# Mutating a minibinder against a DUF3168 protein

Our target is a DUF3168 domain-containing protein from an unclassified Methylopila.

Target sequence: MSAELALQRHVVAALRSAPGVTSLVPATNIADEHGRPERFPAIRLGESASFPADLDESFHDLVSFDVVVWSASAGTGEAKTIAAAIRAALPVGIWRVPGLRHCRAKIAGQHVTRDAAKDTVRAVVAFDVVAQS

Starting binder sequence: FDYIERAVRYLRSSGSRRLEEYAEELEGMRKFFRSRAIFFSPADQAEVQAAGRAVYEGARASVPELEAALKPLRELSLRLAFQDTDYEYDQ

This is the structural model for those sequences.
Amino acid sequence: MSAELALQRHVVAALRSAPGVTSLVPATNIADEHGRPERFPAIRLGESASFPADLDESFHDLVSFDVVVWSASAGTGEAKTIAAAIRAALPVGIWRVPGLRHCRAKIAGQHVTRDAAKDTVRAVVAFDVVAQS
Amino acid sequence: FDYIERAVRYLRSSGSRRLEEYAEELEGMRKFFRSRAIFFSPADQAEVQAAGRAVYEGARASVPELEAALKPLRELSLRLAFQDTDYEYDQ
Repeated sequence: MSAELALQRHVVAALRSAPGVTSLVPATNIADEHGRPERFPAIRLGESASFPADLDESFHDLVSFDVVVWSASAGTGEAKTIAAAIRAALPVGIWRVPGLRHCRAKIAGQHVTRDAAKDTVRAVVAFDVVAQS
Repeated sequence: FDYIERAVRYLRSSGSRRLEEYAEELEGMRKFFRSRAIFFSPADQAEVQAAGRAVYEGARASVPELEAALKPLRELSLRLAFQDTDYEYDQ
């Protein structure tokens, strides 16, 4: 039913099971929780959006979501390293997602933001997925 | 983004279930465009603004005019979501 929920579950599971990711961020600190994490480094899911992607009678949804890296390191290197591991664990192309028939994913972009007040770094890896259920 | 948000507000003010479905779709597209705007060219951003304005004008006019304006906006959202980019991740 919800392509958005199915994709969120898939992404968390994929990241928690990828040694390239979990060697950098403990699996218990990879979650779909909101807000600033208590422990660093962390991976969180950002806001998501979905809407019908039908131009004819086929049932597709476009789902956009962000994977957010939080780092308390002095520079941006840790966040960028973790972001690269995320991209390796969630490669562009066809995803096999339980509950969905066809998923094609791409990366819309990546950007890094520094929170000077809290001395933290956020790296955002933006995914766009067309999902057929 | 402003025009799509205005369209959502207008459609929801009616209390109509049919118009609420349009508002939900538009809100999803608004979130998508907002979260991805930093990756769009200035020309693409202008095109989103123009398509959003057409949708707002259609929503205020009639359901047929809303539907006519929605088609280009839907097509634009898919094109922007799947356009080729110079991101070197996961080639």

Every structure here is computed rather than measured, and so is every verdict on whether a mutation helps, hurts or preserves binding.

## F32W and E75D

Let's begin with F32W and E75D. The binder's Phe32, in helix 2, rests against the target's Phe51, Leu62 and Ser64, while its Glu75, in helix 4, makes no lasting contact.

Here's the takeaway: predicted binding deteriorates, so the starting design remains the running best. The tryptophan trades the target's Ser64 for a hydrogen bond to Asp128, and the binder's Ala81 loses touch with target Leu62. The larger ring may fit less well, though we can't separate its effect from that of E75D.

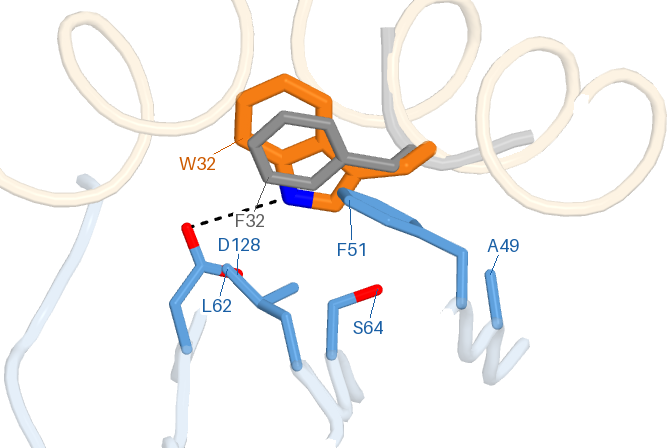
F32W near target Phe51, Leu62, Ser64 and Asp128, with the old side chain gray, the new one orange and the target's residues blue. Dashes in these pictures mark polar contacts in a single prediction; the discussion ignores those that don't recur across predictions.

## Y87H

Now we move to the binder's strand for Y87H. Tyr87 only grazes the target's Gly109.

For this variant, we'd expect binding to be stronger than the running best's, so we carry it forward. His87 and Tyr89 of the binder both gain backbone hydrogen bonds with target Gln110. Nearby, binder Asp86 forms a salt bridge with target Arg87, and binder Gln91 hydrogen-bonds to target Thr113. The smaller side chain plausibly lets the whole strand settle alongside the target's strand.

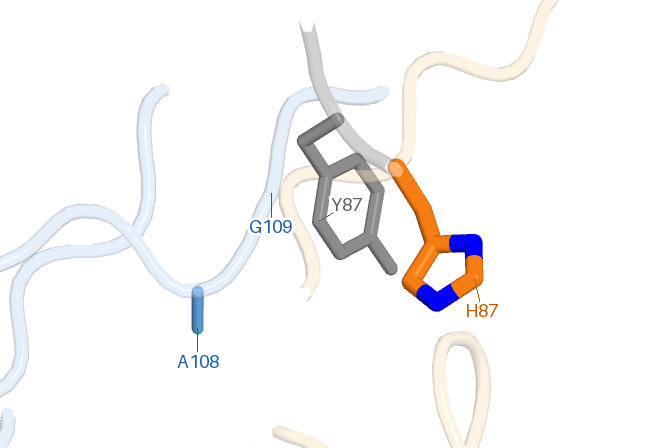
Y87H beside target Ala108 and Gly109, with the old binder laid onto the new pose.

## R36H and F39Y

This design pairs R36H with F39Y in helix 2. The binder's Arg36 forms salt bridges with the target's Asp66 and Asp128, hydrogen-bonds to the backbone of Phe65 and Phe127, and touches Ala126. Binder Phe39 lies across the target's Ala108, Gly109, Gln110, His111 and Ala126.

The affinity check flags a large predicted drop, and we keep neither mutation. The binder can't be placed reliably, so we have no new contacts to read. Histidine is shorter than arginine and mostly uncharged, and tyrosine brings a hydroxyl that may be costly to bury. Either could be responsible.

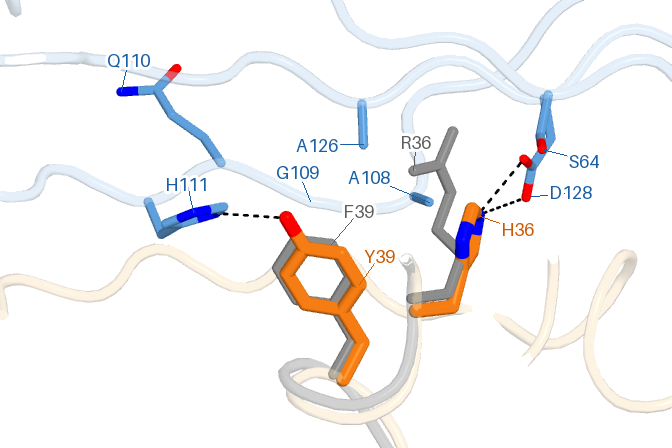
R36H and F39Y with target residues including Ala108, His111, Ala126 and Asp128.

## F39W

What about F39W alone? We are replacing the same binder ring, the one covering target Ala108 through His111 and Ala126.

F39W makes predicted binding weaker, so phenylalanine stays. Tryptophan holds most of the patch but loses the target's Ala108, which the binder's Arg36 now touches. Small alanine and glycine residues let a flat ring lie close to the backbone, and the bulkier indole probably matches this surface less neatly.

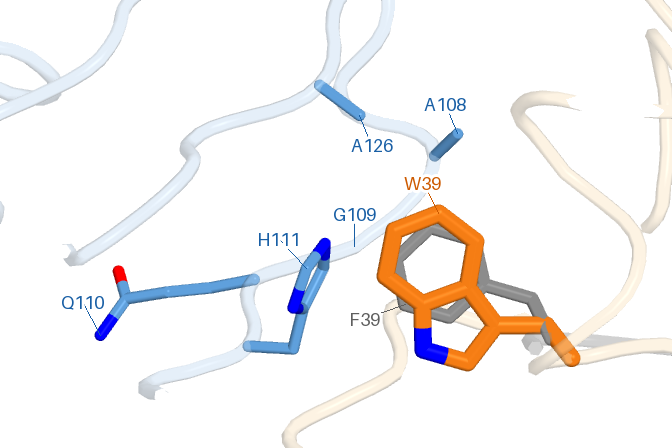
F39W against target Ala108, Gly109, Gln110, His111 and Ala126.

## E25D and F39N

Next come E25D and F39N, both in helix 2. The binder's Glu25 leans on target Pro52, and its Phe39 covers the patch we just saw.

On a quick pass, the pair seems to hurt predicted binding badly, and we leave it behind. No dependable bound arrangement emerges. Small, polar asparagine would be a poor substitute for a broad nonpolar ring, but shortening Glu25 may contribute too.

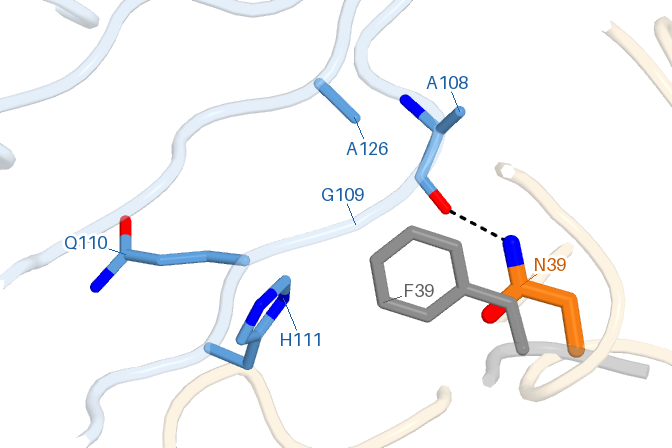
F39N with target Ala108 through His111 and Ala126.

## Y89I

Back on the strand, we try Y89I. The binder's Tyr89 pairs its backbone with the target's Gln110 and Val112 and rests against His111.

The takeaway for Y89I is that predicted binding improves, giving us a new running best. Ile89 has the same partners, so the contacts don't explain the gain. One possibility is that isoleucine, which branches close to the backbone, favors the extended shape needed for strand pairing.

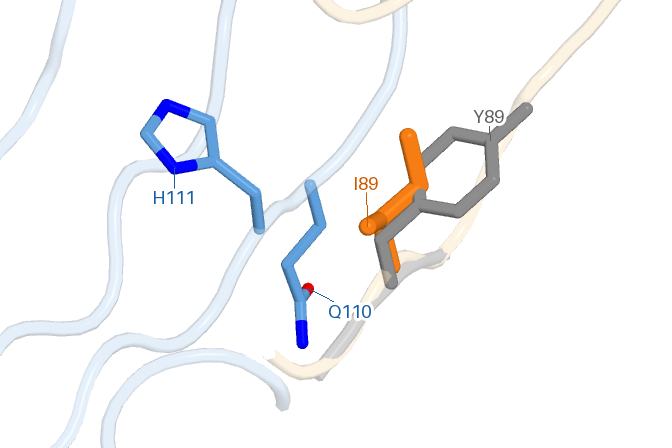
Y89I beside target Gln110 and His111.

## G28E and S35W

G28E and S35W enlarge two small residues in helix 2. Binder Gly28 just brushes target Ala49, Ser50 and Phe51, and binder Ser35 hardly reaches target Ser64 and Asp66.

We'd expect binding on par with the running best's, which therefore stands. The glutamate meets the target's Ser50 and Phe51 and hydrogen-bonds to Ser50's backbone, while the tryptophan covers target Glu47, Ser48 and Ala49. But the new negative charge sits near the target's Glu4, and contacts shift elsewhere, with binder Ala81 losing its hydrogen bond to target Lys106. Gains and costs may cancel.

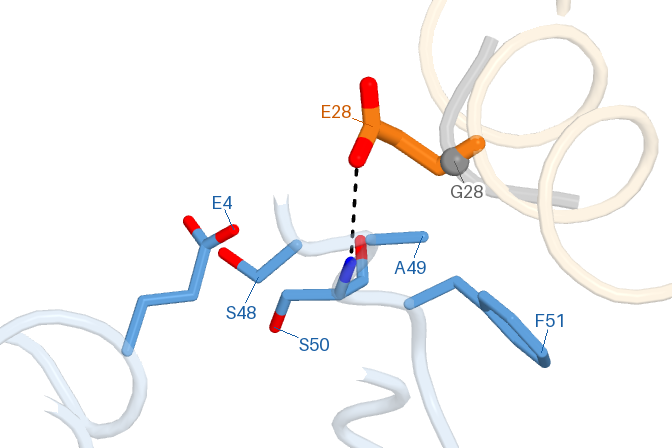
G28E near target Glu4, Ala49, Ser50 and Phe51.

## E25I and R74I

Now consider E25I with R74I. The binder's Glu25 touches target Pro52, while its Arg74, in helix 4, has no consistent partner.

Here the flag on predicted affinity points up, and both mutations go forward. Binder Ile25 stays on target Pro52, and binder Ile74 reaches target Ala53 and Leu55. The binder's Leu70 and Lys71 also close in on that leucine, with Lys71 forming a salt bridge to target Asp56. Nonpolar side chains probably suit this greasy stretch better than charged ones, though we can't divide the credit.

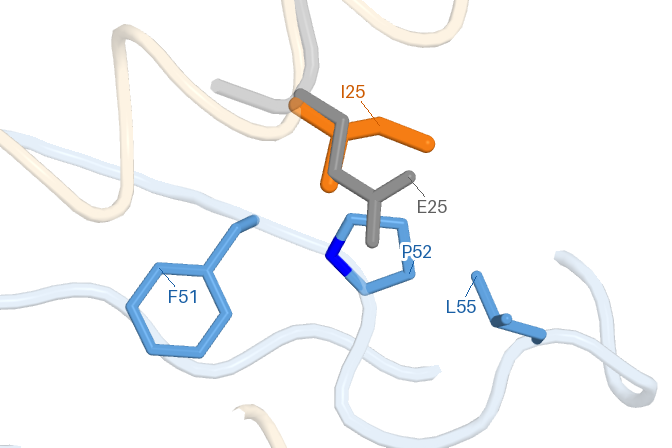
E25I near target Phe51, Pro52 and Leu55.

## F82M

Farther along helix 4 is F82M. The binder's Phe82 sits against the target's Arg104, Lys106, Val129 and Val130.

F82M makes modelled binding essentially no different, so we keep Phe82. Methionine contacts target Lys106, Asp128 and Val130. Binder Asp84 gains a salt bridge to that lysine, and binder Ala81 regains target Leu62. This site seems to accept a flexible nonpolar chain about as readily as a ring.

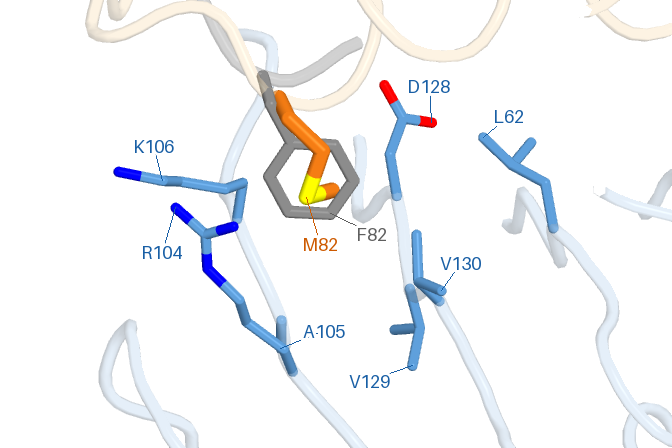
F82M among target Arg104, Lys106, Asp128, Val129 and Val130.

## E67R

E67R reverses a charge in helix 4, where the binder's Glu67 only skims target Leu55.

At a quick look, the prediction seems neutral for binding, and the running best is unchanged. Yet the arginine lies against the target's Leu55 and forms a salt bridge with Asp56. Why no benefit? Perhaps the attraction only repays the cost of shedding water and immobilizing a long side chain.

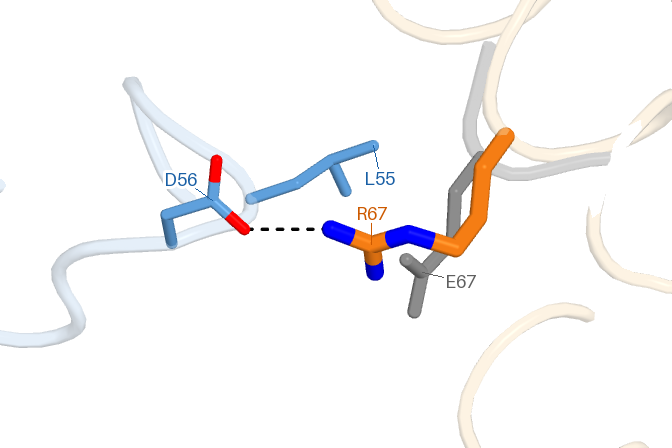
E67R beside target Leu55 and Asp56.

## H87Q

With H87Q we revisit the strand, where binder His87 pairs its backbone with target Gln110.

Our takeaway is that computed binding holds steady, and His87 stays. Glutamine preserves the pairing, and the binder's neighboring Glu88 now touches target Gln110. Because the bond comes from the backbone, it can plausibly survive a swap between side chains of similar size.

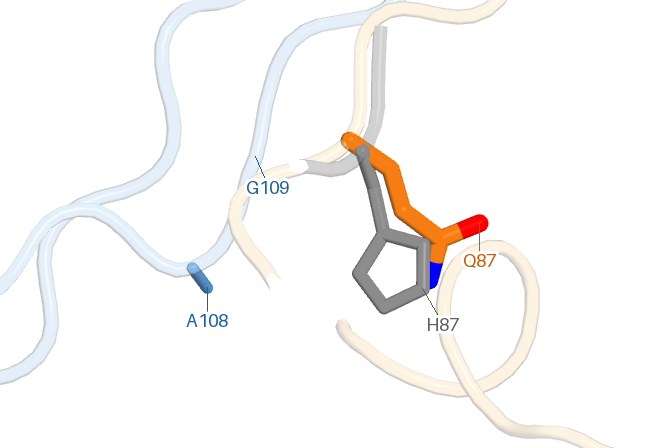
H87Q near target Ala108 and Gly109.

## I38Q and I89H

I38Q and I89H replace two binder isoleucines that both touch the target's His111, one from helix 2 and one from the strand. Ile89 also pairs its backbone with target Gln110 and Val112.

For this variant, we'd expect weaker binding than the running best's, so both isoleucines stay. Binder Gln38 keeps contact with target His111 and hydrogen-bonds to it, but binder His89 has no stable contact. Binder His87 loses its pairing with target Gln110, and binder Asp90 its salt bridge with target Lys80. The strand appears to loosen, which makes I89H a suspect without clearing I38Q.

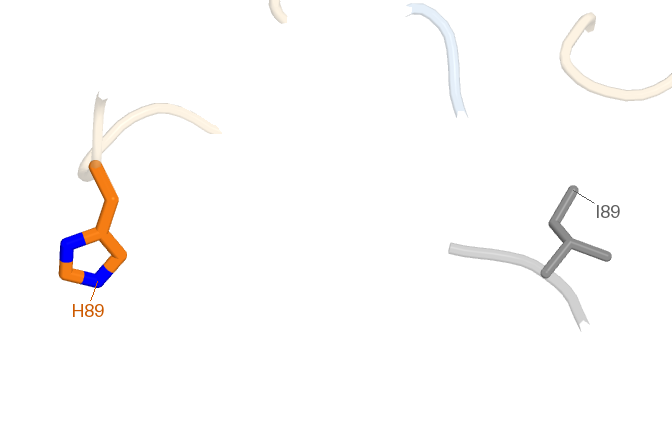
I89H with the old binder laid onto the new pose and no target residue close enough to draw.

## L78M

We return to helix 4 for L78M. The binder's Leu78 nestles against the target's Ala53 and Leu62.

The check on predicted affinity comes back flat, and we retain leucine. Methionine keeps the same partners, while binder Phe82 trades the target's Arg104 and Val129 for Leu62. The nonpolar packing here seems able to rearrange at little cost.

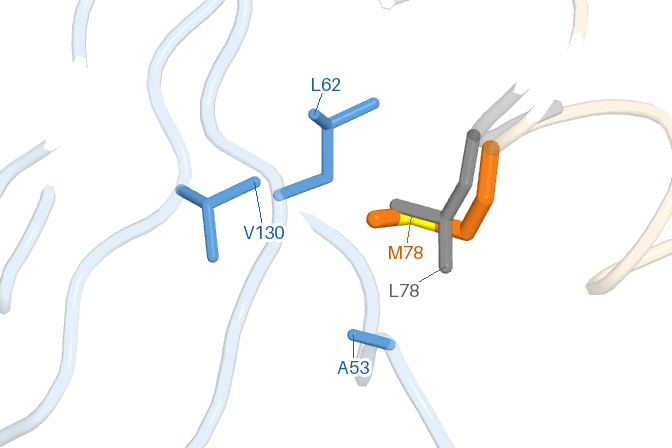
L78M among target Ala53, Leu62 and Val130.

## E67Q

E67Q removes the charge from the binder's Glu67, which makes only glancing contact with target Leu55.

The mutation leaves expected binding about where it was, so we don't adopt it. Glutamine is just as marginal a neighbor for that leucine. With negative, positive and neutral residues faring alike, charge at this position seems to matter little on its own.

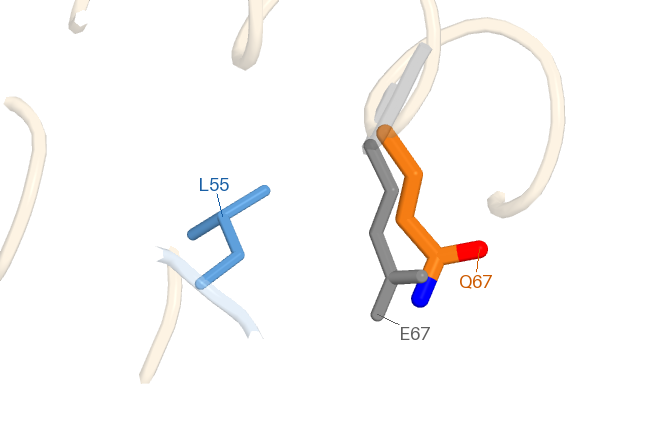
E67Q beside target Leu55.

## G28P and E67R

This design combines G28P with E67R. Binder Gly28 lightly touches target Ala49, Ser50 and Phe51, and binder Glu67 sits at the fringe of target Leu55.

A quick pass suggests the pair helps predicted binding, and it becomes the running best. The proline fits against the residues glycine only brushed, and binder Lys31 gains contact with target Glu47 and Ser48. The arginine again meets target Leu55 and Asp56. Since E67R alone is neutral in this same background, proline probably makes the difference, by itself or together with arginine. Proline often strains a helix, but here its compact ring may fill a gap without the charge that glutamate brings.

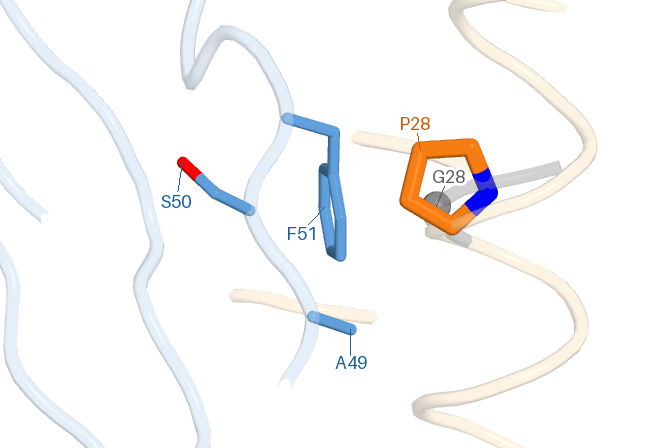
G28P against target Ala49, Ser50 and Phe51.

## S77A and E88T

Now take S77A and E88T. The binder's Ser77, in helix 4, touches target Phe51, while its Glu88, on the strand, scarcely meets target Arg87 and Gln110.

The takeaway here is that predicted binding holds steady, so neither is kept. Alanine still touches target Phe51, and threonine grazes target Gln110. Neither the serine's hydroxyl nor the glutamate's charge appears essential.

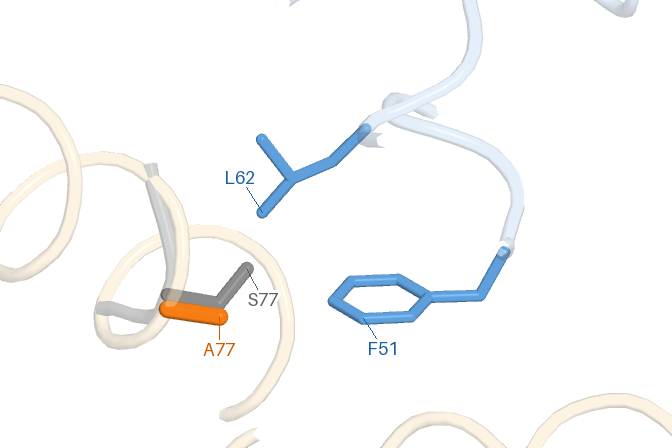
S77A near target Phe51 and Leu62.

## E25I, G28P, E67R, R74I, Y87H and Y89I together

Our best design overall carries these six mutations. It is predicted to bind far better than the starting design, and its interface is modelled with confidence.

Final binder sequence: FDYIERAVRYLRSSGSRRLEEYAEILEPMRKFFRSRAIFFSPADQAEVQAAGRAVYEGARASVPELRAALKPLIELSLRLAFQDTDHEIDQ

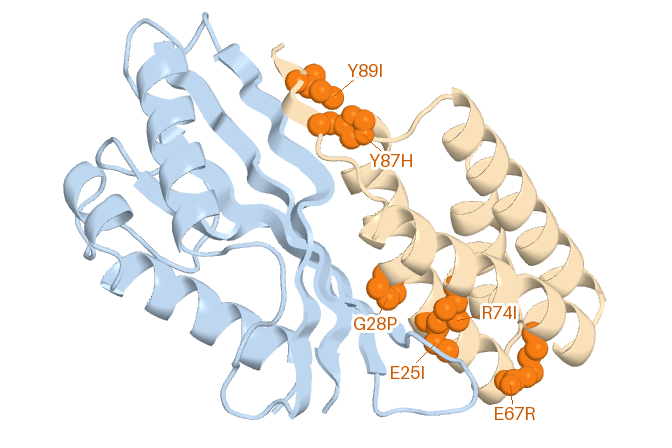
The whole final complex, with the target pale blue, the binder pale orange and side chains that differ from the start as orange spheres.

So what does this target want? In helix 2, the predictions favor keeping the binder's Phe32 against target Phe51 and Leu62, its Phe39 across the patch around target Gly109, and its long, positive Arg36 reaching target Asp66 and Asp128.

They also favor a binder strand paired with target Gln110 and Val112, with histidine or glutamine at position 87 and isoleucine at 89. Along the target's stretch from Ala49 to Leu55, they favor nonpolar binder residues: proline at 28, tested alongside Arg67, and isoleucines at 25 and 74, tested together. Binder positions 78 and 82 each tolerate methionine, and 67, 77 and 88 look permissive.

The predictions argue against tryptophan at binder position 39. With less certainty, because these mutations come in pairs, they also discourage tyrosine or asparagine there, tryptophan at 32, histidine at 36, and polar replacements for the isoleucines around target His111. Above all, they favor snug nonpolar packing and a well-seated strand over simply adding bulk or another salt bridge at the edge.